Client: The target is an HTH hxlR-type domain-containing protein from Bacteroidota.

Target sequence: MRHTYHDIECCAAKVALDQISGKWKPIIIFHLSAGPRRFSELWREIPRVSKKVMLEQLRQLEAATLVERTVHNGFPPEVTYHLSGKGQQLAPILQQLEQWALTHIEGVVQIS

Starting antibody Fv, with heavy (HC) and light (LC) chains each numbered sequentially: VH: QVQLVQSGAEVKKPGASVKVSCKASGYSLTYSRLSWVRQAPGQGLEWMGVIYSSGSANYAQKLQGRVTMTTDTSTSTAYMELRSLRSDDTAVYYCARRLFLGMDVWGQGTTVTVSS VL: DIQMTQSPSSLSASVGDRVTITCRASEDIYYNLSWYQQKPGKAPKLLIYAADNLQTGVPSRFSGSGSGTDFTLTISSLQPEDFATYYCQQGWSGITFGQGTKLEIK

Here is the predicted structure of the unmutated complex.
Amino acid sequence: MRHTYHDIECCAAKVALDQISGKWKPIIIFHLSAGPRRFSELWREIPRVSKKVMLEQLRQLEAATLVERTVHNGFPPEVTYHLSGKGQQLAPILQQLEQWALTHIEGVVQIS
Amino acid sequence: QVQLVQSGAEVKKPGASVKVSCKASGYSLTYSRLSWVRQAPGQGLEWMGVIYSSGSANYAQKLQGRVTMTTDTSTSTAYMELRSLRSDDTAVYYCARRLFLGMDVWGQGTTVTVSS
Amino acid sequence: DIQMTQSPSSLSASVGDRVTITCRASEDIYYNLSWYQQKPGKAPKLLIYAADNLQTGVPSRFSGSGSGTDFTLTISSLQPEDFATYYCQQGWSGITFGQGTKLEIK
Repeated sequence: MRHTYHDIECCAAKVALDQISGKWKPIIIFHLSAGPRRFSELWREIPRVSKKVMLEQLRQLEAATLVERTVHNGFPPEVTYHLSGKGQQLAPILQQLEQWALTHIEGVVQIS
Repeated sequence: QVQLVQSGAEVKKPGASVKVSCKASGYSLTYSRLSWVRQAPGQGLEWMGVIYSSGSANYAQKLQGRVTMTTDTSTSTAYMELRSLRSDDTAVYYCARRLFLGMDVWGQGTTVTVSS
Repeated sequence: DIQMTQSPSSLSASVGDRVTITCRASEDIYYNLSWYQQKPGKAPKLLIYAADNLQTGVPSRFSGSGSGTDFTLTISSLQPEDFATYYCQQGWSGITFGQGTKLEIK
């Protein structure tokens, strides 16, 4: 008899990490945790990411419902990105993860 | 033990510049961001800006053009320079480690007095 | 800029009292609200982040609540070491602090 899929794979934490994994997504979430950004402001804050890569990352974060975009009326139209309610709830969890890393990960911890 | 240790008190004349240092120990500046916050005598806290680990910075709008924030990761030291000083820049200047939401570690403060 | 208004500006209370300090934002800041304690001559100390998350090492008598525009810091049983000034801080659009609440213990 075949066991169910839950016996093969841990866990909801892995599903959550998959949504935010990679070089850029945690960094984007960090900057958006401090409020809405126009694309150009966000891009300036995150040097060395290409425009193409950052647009792809933002689309993936939108698809995960972690980030939302707002189009403001005017000429030219202004587009801003912000954390969704779901994304806002993730931010304090990421703060705890960051504190853990600053305490425990070799090379992040600096012994004075 | 994580610490932020700031440079000593400064007395300056109007029109001068001040550069306050903030040395981190117990963690690497490469993996965090620092905010600068000041407090005028008898007043509340005023955010000045943030320097990210990438070297980019965002400044409070009222200070745009007068403030520069930098880091030197080789010495684990951040700097805040405020130019064209005025008497209302007299304050205690703090550096603080910025996490996703809050500032969890603060320097001891640097008193800057601007007087003629 | 988002304005943060704290109430009251000052208060006196006795050891053991339950103390409530409020903070109101001029616009929606969702949960992006932190609370700090500052004692005379000292740097601020983070108490609460994201409205209701207790910072590591902060006593459990401190709690936060609220969302949107209205937030509350509660000290459930006031201790002598809680004499301080308390600040709220929004981080949704820039960073803005409230004007502070001075807590005096009788």

Consultant: Every structure and binding outcome here is a prediction, with no measured affinity behind it.

Client: What does LC Tyr49→Phe + LC Gln55→Asn do?

Consultant: Computed binding is about unchanged, so the starting design stays the parent, the design to beat. Framework Phe49 still lies against target Pro92, Gln95 and Gln96, but lacks tyrosine's hydrogen bond to Gln96. In CDR-L2, the shorter Asn55 keeps the bond to target Gln99.

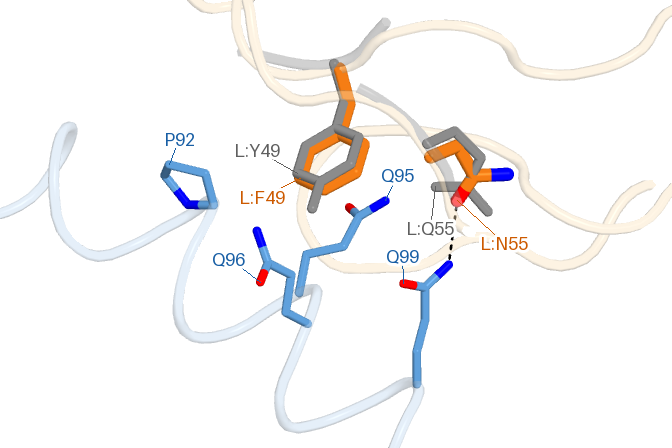
LC Tyr49→Phe + LC Gln55→Asn, with old side chains gray, new ones orange, and target Pro92, Gln95, Gln96 and Gln99 blue. Only one of the repeated predictions is pictured each time, with dashes for its possible hydrogen bonds; the description keeps to bonds found in a majority of the models.

Client: And HC Leu99→Phe + LC Gly91→Tyr?

Consultant: It scores far below the parent. Leu99 in CDR-H3 rests against target Gln95, Glu98 and Gln99, while Gly91 in CDR-L3 grazes target Ser33 through Gly35. Either new ring might crowd the interface, but the variant has no reliable pose to show this.

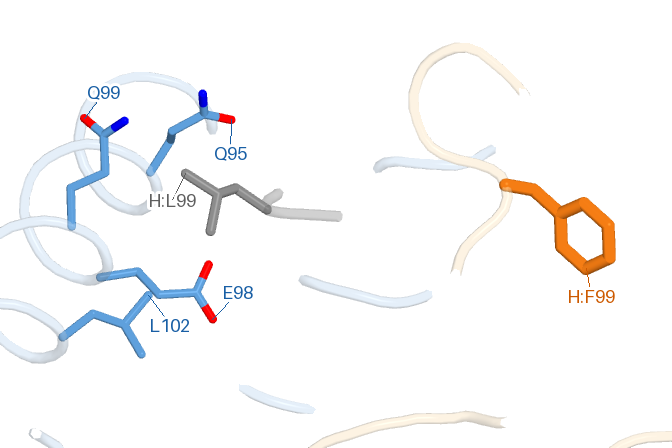
HC Leu99→Phe overlaid on the parent's pose, near target Gln95, Glu98, Gln99 and Leu102.

Client: How does LC Tyr49→Asp + LC Gly94→Lys fare?

Consultant: That is a large predicted loss. Aspartate puts a short acid where a ring covered target Pro92 and Gln95, and lysine adds length and charge to CDR-L3 near target Ala34. The new contacts are uncertain, and either swap could be responsible.

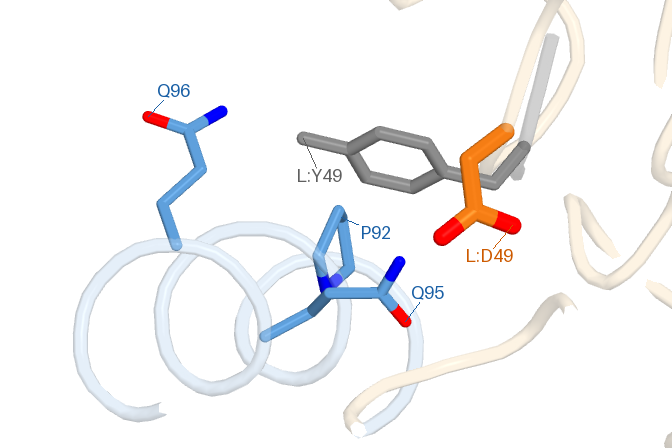
LC Tyr49→Asp overlaid on the parent's pose, near target Pro92, Gln95 and Gln96.

Client: What about HC Tyr52→Trp + HC Leu99→Phe?

Consultant: Computed binding goes down sharply. Tyr52 in CDR-H2 fits against target Phe30, His31 and Glu45, where tryptophan may be too large, though no dependable pose emerges. Both trials containing HC Phe99 lose heavily, which casts suspicion on it without isolating it.

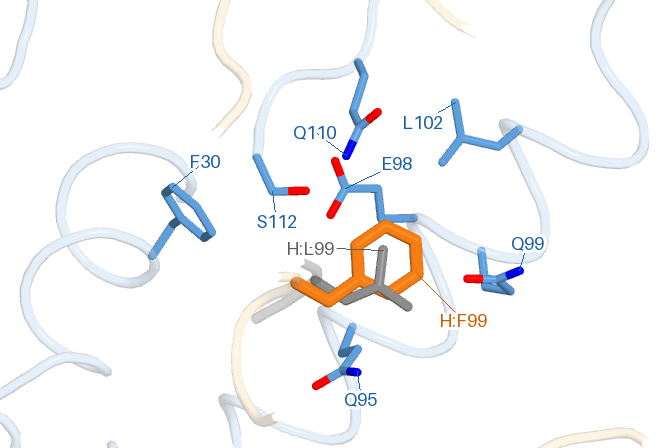
HC Leu99→Phe, with target residues including Gln95, Glu98 and Gln99.

Client: And HC Asn58→His + LC Tyr30→Leu?

Consultant: It is predicted to bind worse. Asn58 in CDR-H2 hydrogen-bonds to target Arg44 and Glu45, and Tyr30 in CDR-L1 leans on target Gln88. Histidine may not reproduce the amide's bonding geometry, but the variant cannot be placed with confidence.

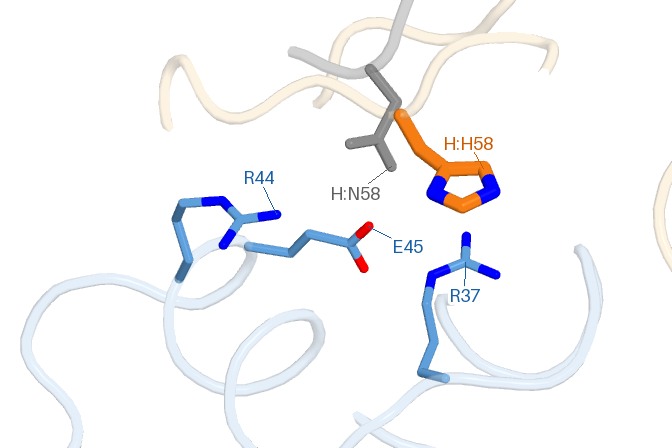
HC Asn58→His near target Arg37, Arg44 and Glu45.

Client: What comes of LC Asn53→Lys + LC Gly91→Asp?

Consultant: A large predicted loss. Asn53 in CDR-L2 only brushes target Pro92 and Gln96, and the new pose is unreliable. With both tyrosine and aspartate at LC position 91 appearing in steep losses, that spot may need glycine's small size, though neither swap comes alone.

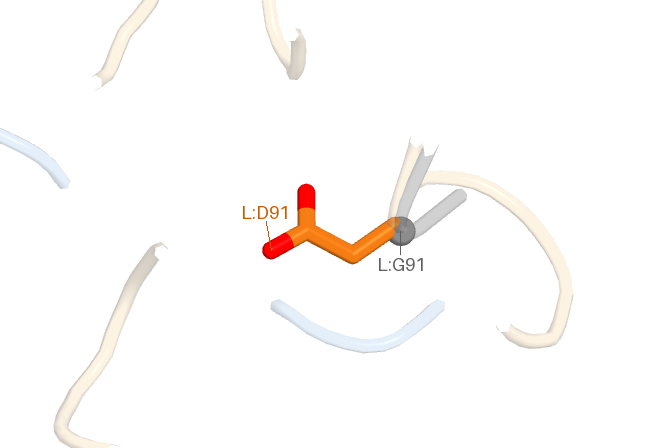
LC Gly91→Asp, with no target residue near enough to draw.

Client: How about HC Arg97→Met + LC Asn32→Val?

Consultant: This trial scores far below the parent. Arg97 in CDR-H3 skims target Leu102, while Asn32 in CDR-L1 hydrogen-bonds to the backbone of target Ser33. Valine's side chain cannot make that bond, a plausible cost, although the variant's placement is unresolved.

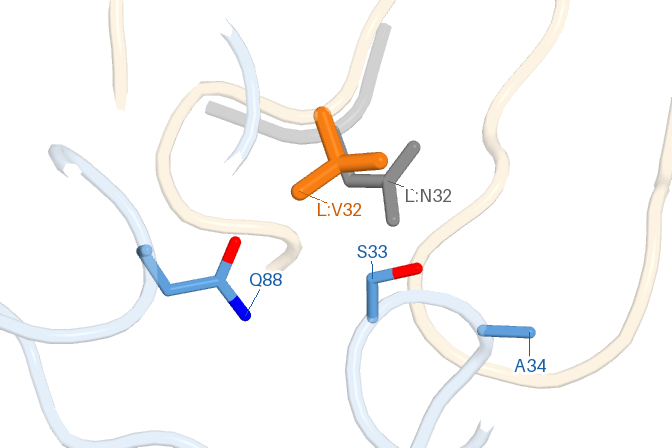
LC Asn32→Val overlaid on the parent's pose, near target Ser33, Ala34 and Gln88.

Client: And LC Tyr30→Leu + LC Trp92→Phe?

Consultant: Computed binding goes down. Leu30 still meets target Gln88. Trp92 in CDR-L3 covers target Gly35, Pro36, His82 and Gln88 and bonds backbone to backbone with Gly35, whereas Phe92 makes only glancing contact. The smaller ring probably covers too little, though LC Leu30 is common to two losses.

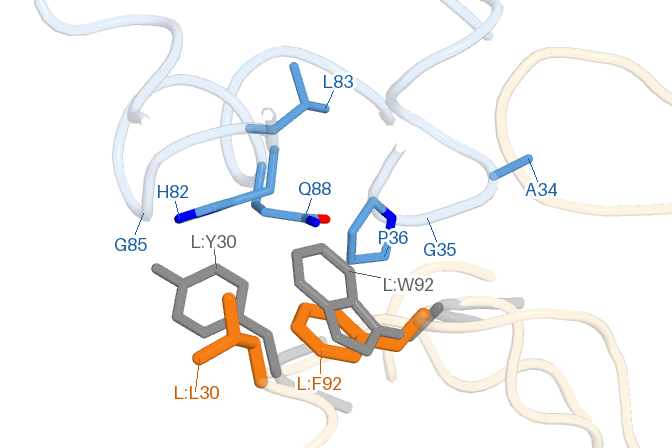
LC Tyr30→Leu + LC Trp92→Phe, with target residues including Gly35, Pro36, His82 and Gln88.

Client: What does HC Leu101→Phe + LC Asn53→Tyr do?

Consultant: It is predicted to bind better and becomes the parent. In CDR-H3, Phe101 keeps leucine's contacts with target Ala91 and Pro92 and its backbone bond to Gln95, and adds packing against target Ser33 and Gln95. LC Tyr53 now settles onto target Pro92 and Gln96. Broader coverage by either ring or both seems to outweigh the contacts given up, including HC Phe100's backbone bond to target Ser33.

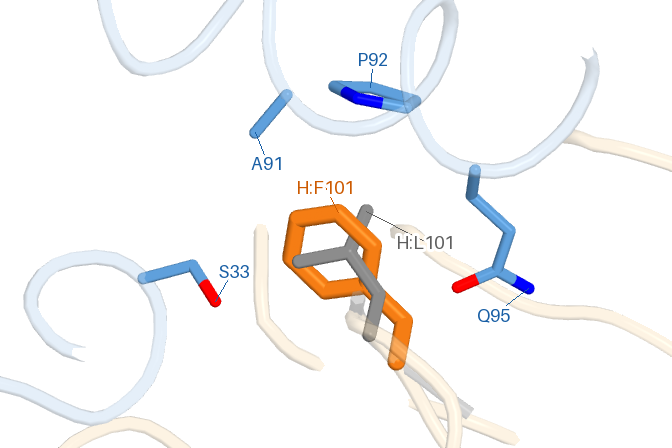
HC Leu101→Phe near target Ser33, Ala91, Pro92 and Gln95.

Client: What about LC Trp92→Ile + LC Ser93→Ile?

Consultant: It scores below the new parent. Ile92 touches target Gly35 but loses the backbone bond there and the contact with target Pro36. Ile93 gives up serine's faint touch on target Ala34. This again suggests that the patch suits tryptophan's broad ring.

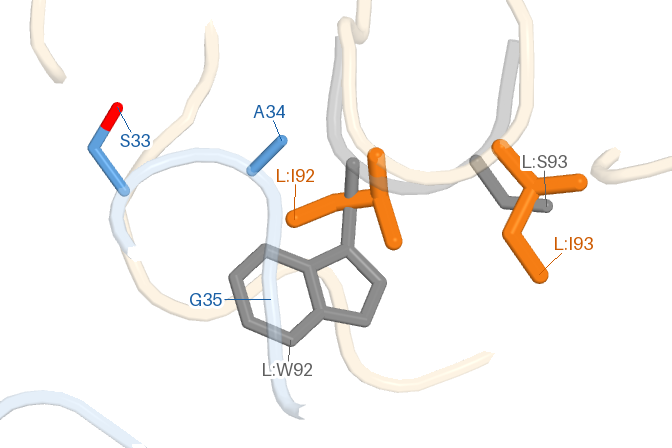
LC Trp92→Ile + LC Ser93→Ile near target Ser33, Ala34 and Gly35, with the parent overlaid on the new pose.

Client: And HC Arg98→Pro + LC Tyr53→Met?

Consultant: Computed binding goes far down. Pro98 in CDR-H3 loses arginine's light contact with target Phe30 and Ala34, while Met53 leaves target Pro92 and scarcely reaches Gln96. HC Asn58 also loses its bond to target Glu45. Proline may distort the loop, and the missing ring may add to the cost.

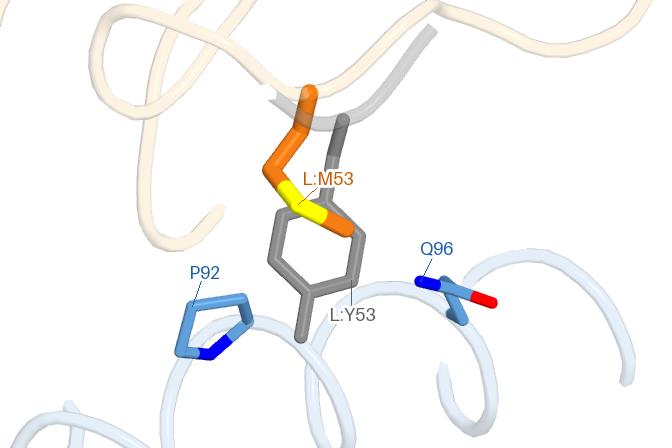
LC Tyr53→Met near target Pro92 and Gln96.

Client: How does HC Gly26→Gln + LC Ala50→Pro fare?

Consultant: It is predicted to bind much worse. CDR-H1 loses the backbone bonds from Gly26 to target Gln110 and from Ser28 to target Val108, and Gln26 merely grazes target Val109 and Ile111. In CDR-L2, Pro50 has less contact with target Pro92 than alanine does. Both swaps restrict the backbone, which may spoil the fit.

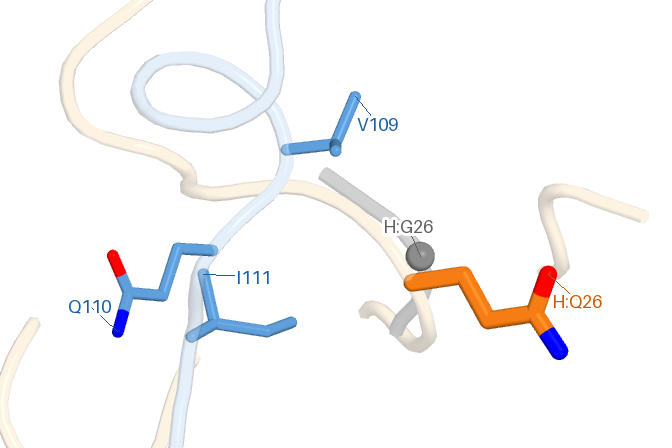
HC Gly26→Gln near target Val109, Gln110 and Ile111.

Client: What happens with HC Arg33→Leu?

Consultant: A predicted loss. Leu33 in CDR-H1 still lies against target Phe30 but cannot form arginine's salt bridge with target Glu98, so the charge probably matters. HC Ser28's bond to target Val108 and HC Tyr52's contact with target Phe30 also disappear.

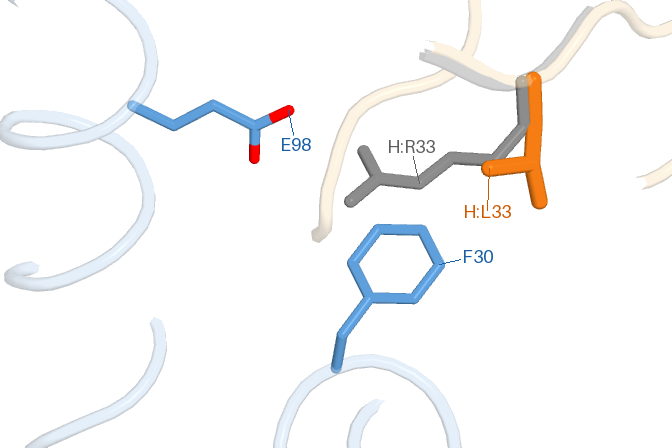
HC Arg33→Leu near target Phe30 and Glu98.

Client: And LC Tyr49→Gly?

Consultant: That scores far below the parent. Glycine removes the side chain meeting target Gln95 and Gln96, and no trustworthy pose remains. Since the trial with phenylalanine holds level and the one with aspartate falls, the ring appears more important than its hydroxyl.

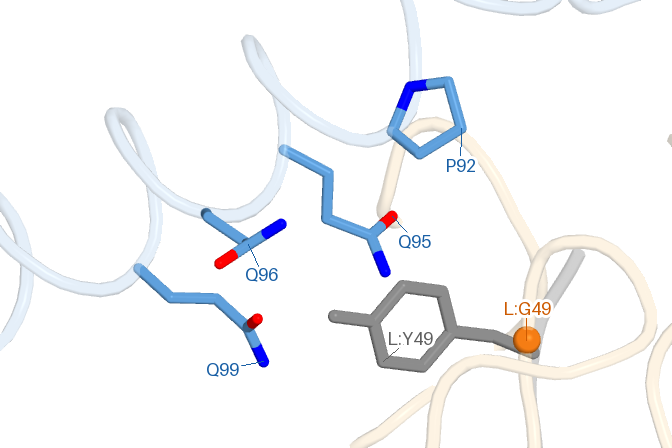
LC Tyr49→Gly near target Pro92, Gln95, Gln96 and Gln99.

Client: What about HC Phe101→Tyr + LC Tyr31→Gly?

Consultant: Computed binding goes up, and both swaps carry forward. Tyr101 keeps the contacts with target Ala91, Pro92 and Gln95, though not Ser33. Gly31 in CDR-L1 drops a faint touch on target Gln88 and Gln89, and HC Ser76 gains a hydrogen bond to target Gln110. These contacts neither clearly explain the gain nor single out a swap.

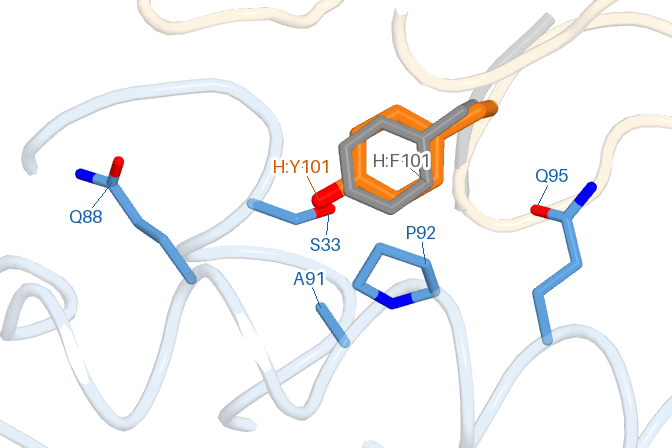
HC Phe101→Tyr near target Ser33, Gln88, Ala91, Pro92 and Gln95.

Client: How about HC Arg98→Gln?

Consultant: It scores above the parent and replaces it. Arginine only brushes target Phe30 and Ala34, and glutamine makes no lasting contact, so the benefit is probably indirect. HC Ala57 regains a backbone bond to target Arg44. Unlike proline, glutamine may shed the charge without straining the loop.

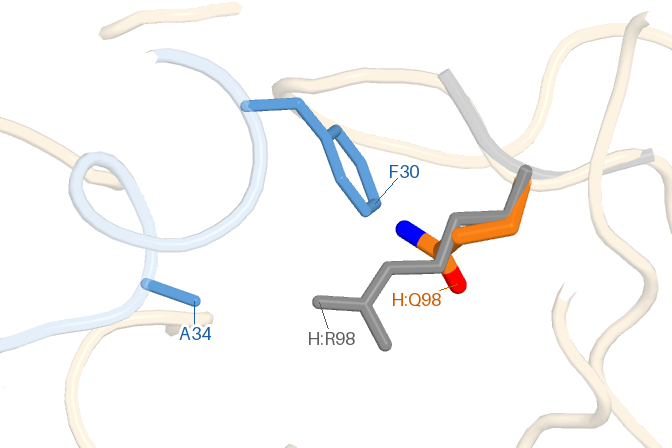
HC Arg98→Gln near target Phe30 and Ala34.

Client: And HC Asp104→Gly?

Consultant: It is predicted to bind worse. Asp104 in CDR-H3 hardly reaches target Gln99, yet with glycine the pose shifts. HC Tyr31 picks up target Trp24, Ile27 and Pro47, while HC Arg33 loses its salt bridge. The aspartate may help hold the loop in shape.

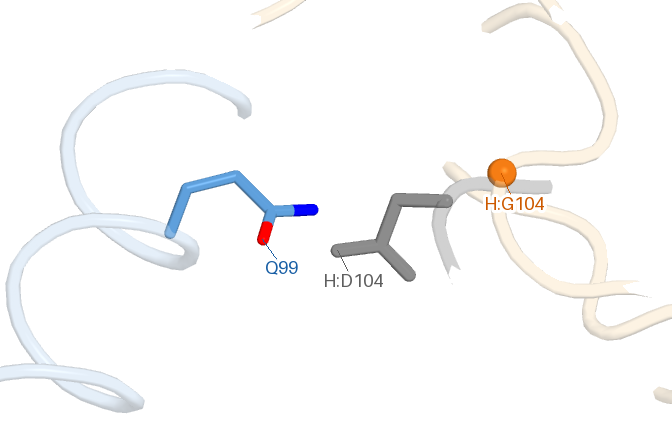
HC Asp104→Gly near target Gln99.

Client: What does HC Ser56→Tyr + HC Ala57→Glu do?

Consultant: It brings a large predicted loss. Tyr56 still touches target Glu45, but both CDR-H2 positions lose their hydrogen bonds to target Arg44, and HC Asn58 loses its bonds to target Arg44 and Glu45. Added bulk, or an acid near target Glu45, may push the loop away.

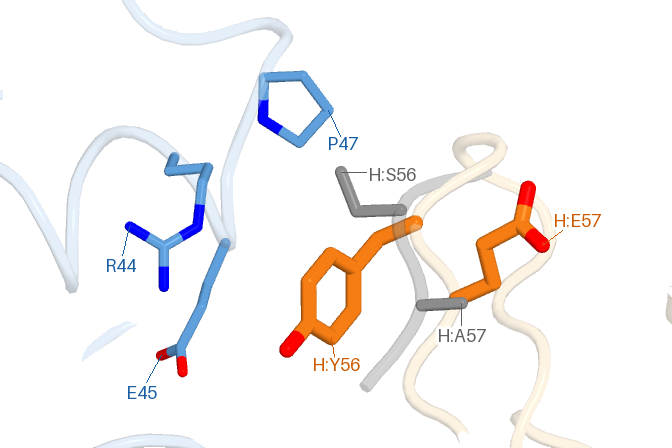
HC Ser56→Tyr + HC Ala57→Glu near target Arg44, Glu45 and Pro47.

Client: Which design is best overall?

Consultant: The one carrying HC Arg98→Gln + HC Leu101→Tyr + LC Tyr31→Gly + LC Asn53→Tyr. It is predicted to bind far better than the start, with a confidently modelled interface.

Its sequence: VH: QVQLVQSGAEVKKPGASVKVSCKASGYSLTYSRLSWVRQAPGQGLEWMGVIYSSGSANYAQKLQGRVTMTTDTSTSTAYMELRSLRSDDTAVYYCARQLFYGMDVWGQGTTVTVSS VL: DIQMTQSPSSLSASVGDRVTITCRASEDIYGNLSWYQQKPGKAPKLLIYAADYLQTGVPSRFSGSGSGTDFTLTISSLQPEDFATYYCQQGWSGITFGQGTKLEIK

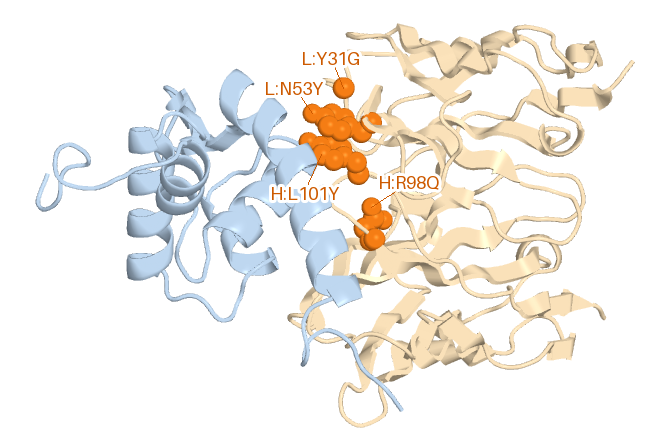
The whole final complex, with the target pale blue, the binder pale orange and side chains that differ from the start as orange spheres.

Client: So what does this target want from a binder?

Consultant: The predictions favor aromatic rings at HC 101, LC 49 and LC 53, covering the target helix around Pro92 and Gln95. HC Phe100 spans target Ile29, Phe30, Leu94 and Gln95, though no trial varies it, and LC Trp92 covers target Gly35 and Pro36.

Around those rings, they favor specific polar partners: HC Arg33 for target Glu98, compact residues at HC 56 to 58 for target Arg44 and Glu45, LC Asn32 for target Ser33, and a CDR-H1 backbone able to pair with target Val108 and Gln110. Glutamine is preferred to arginine at HC 98.

They argue against removing the LC 49 ring, the HC 33 charge or HC Asp104, slight as that aspartate's contact is. From paired swaps, and so less certainly, they also discourage proline at HC 98 or LC 50, extra bulk at HC 52 or HC 99, and replacing LC Gly91.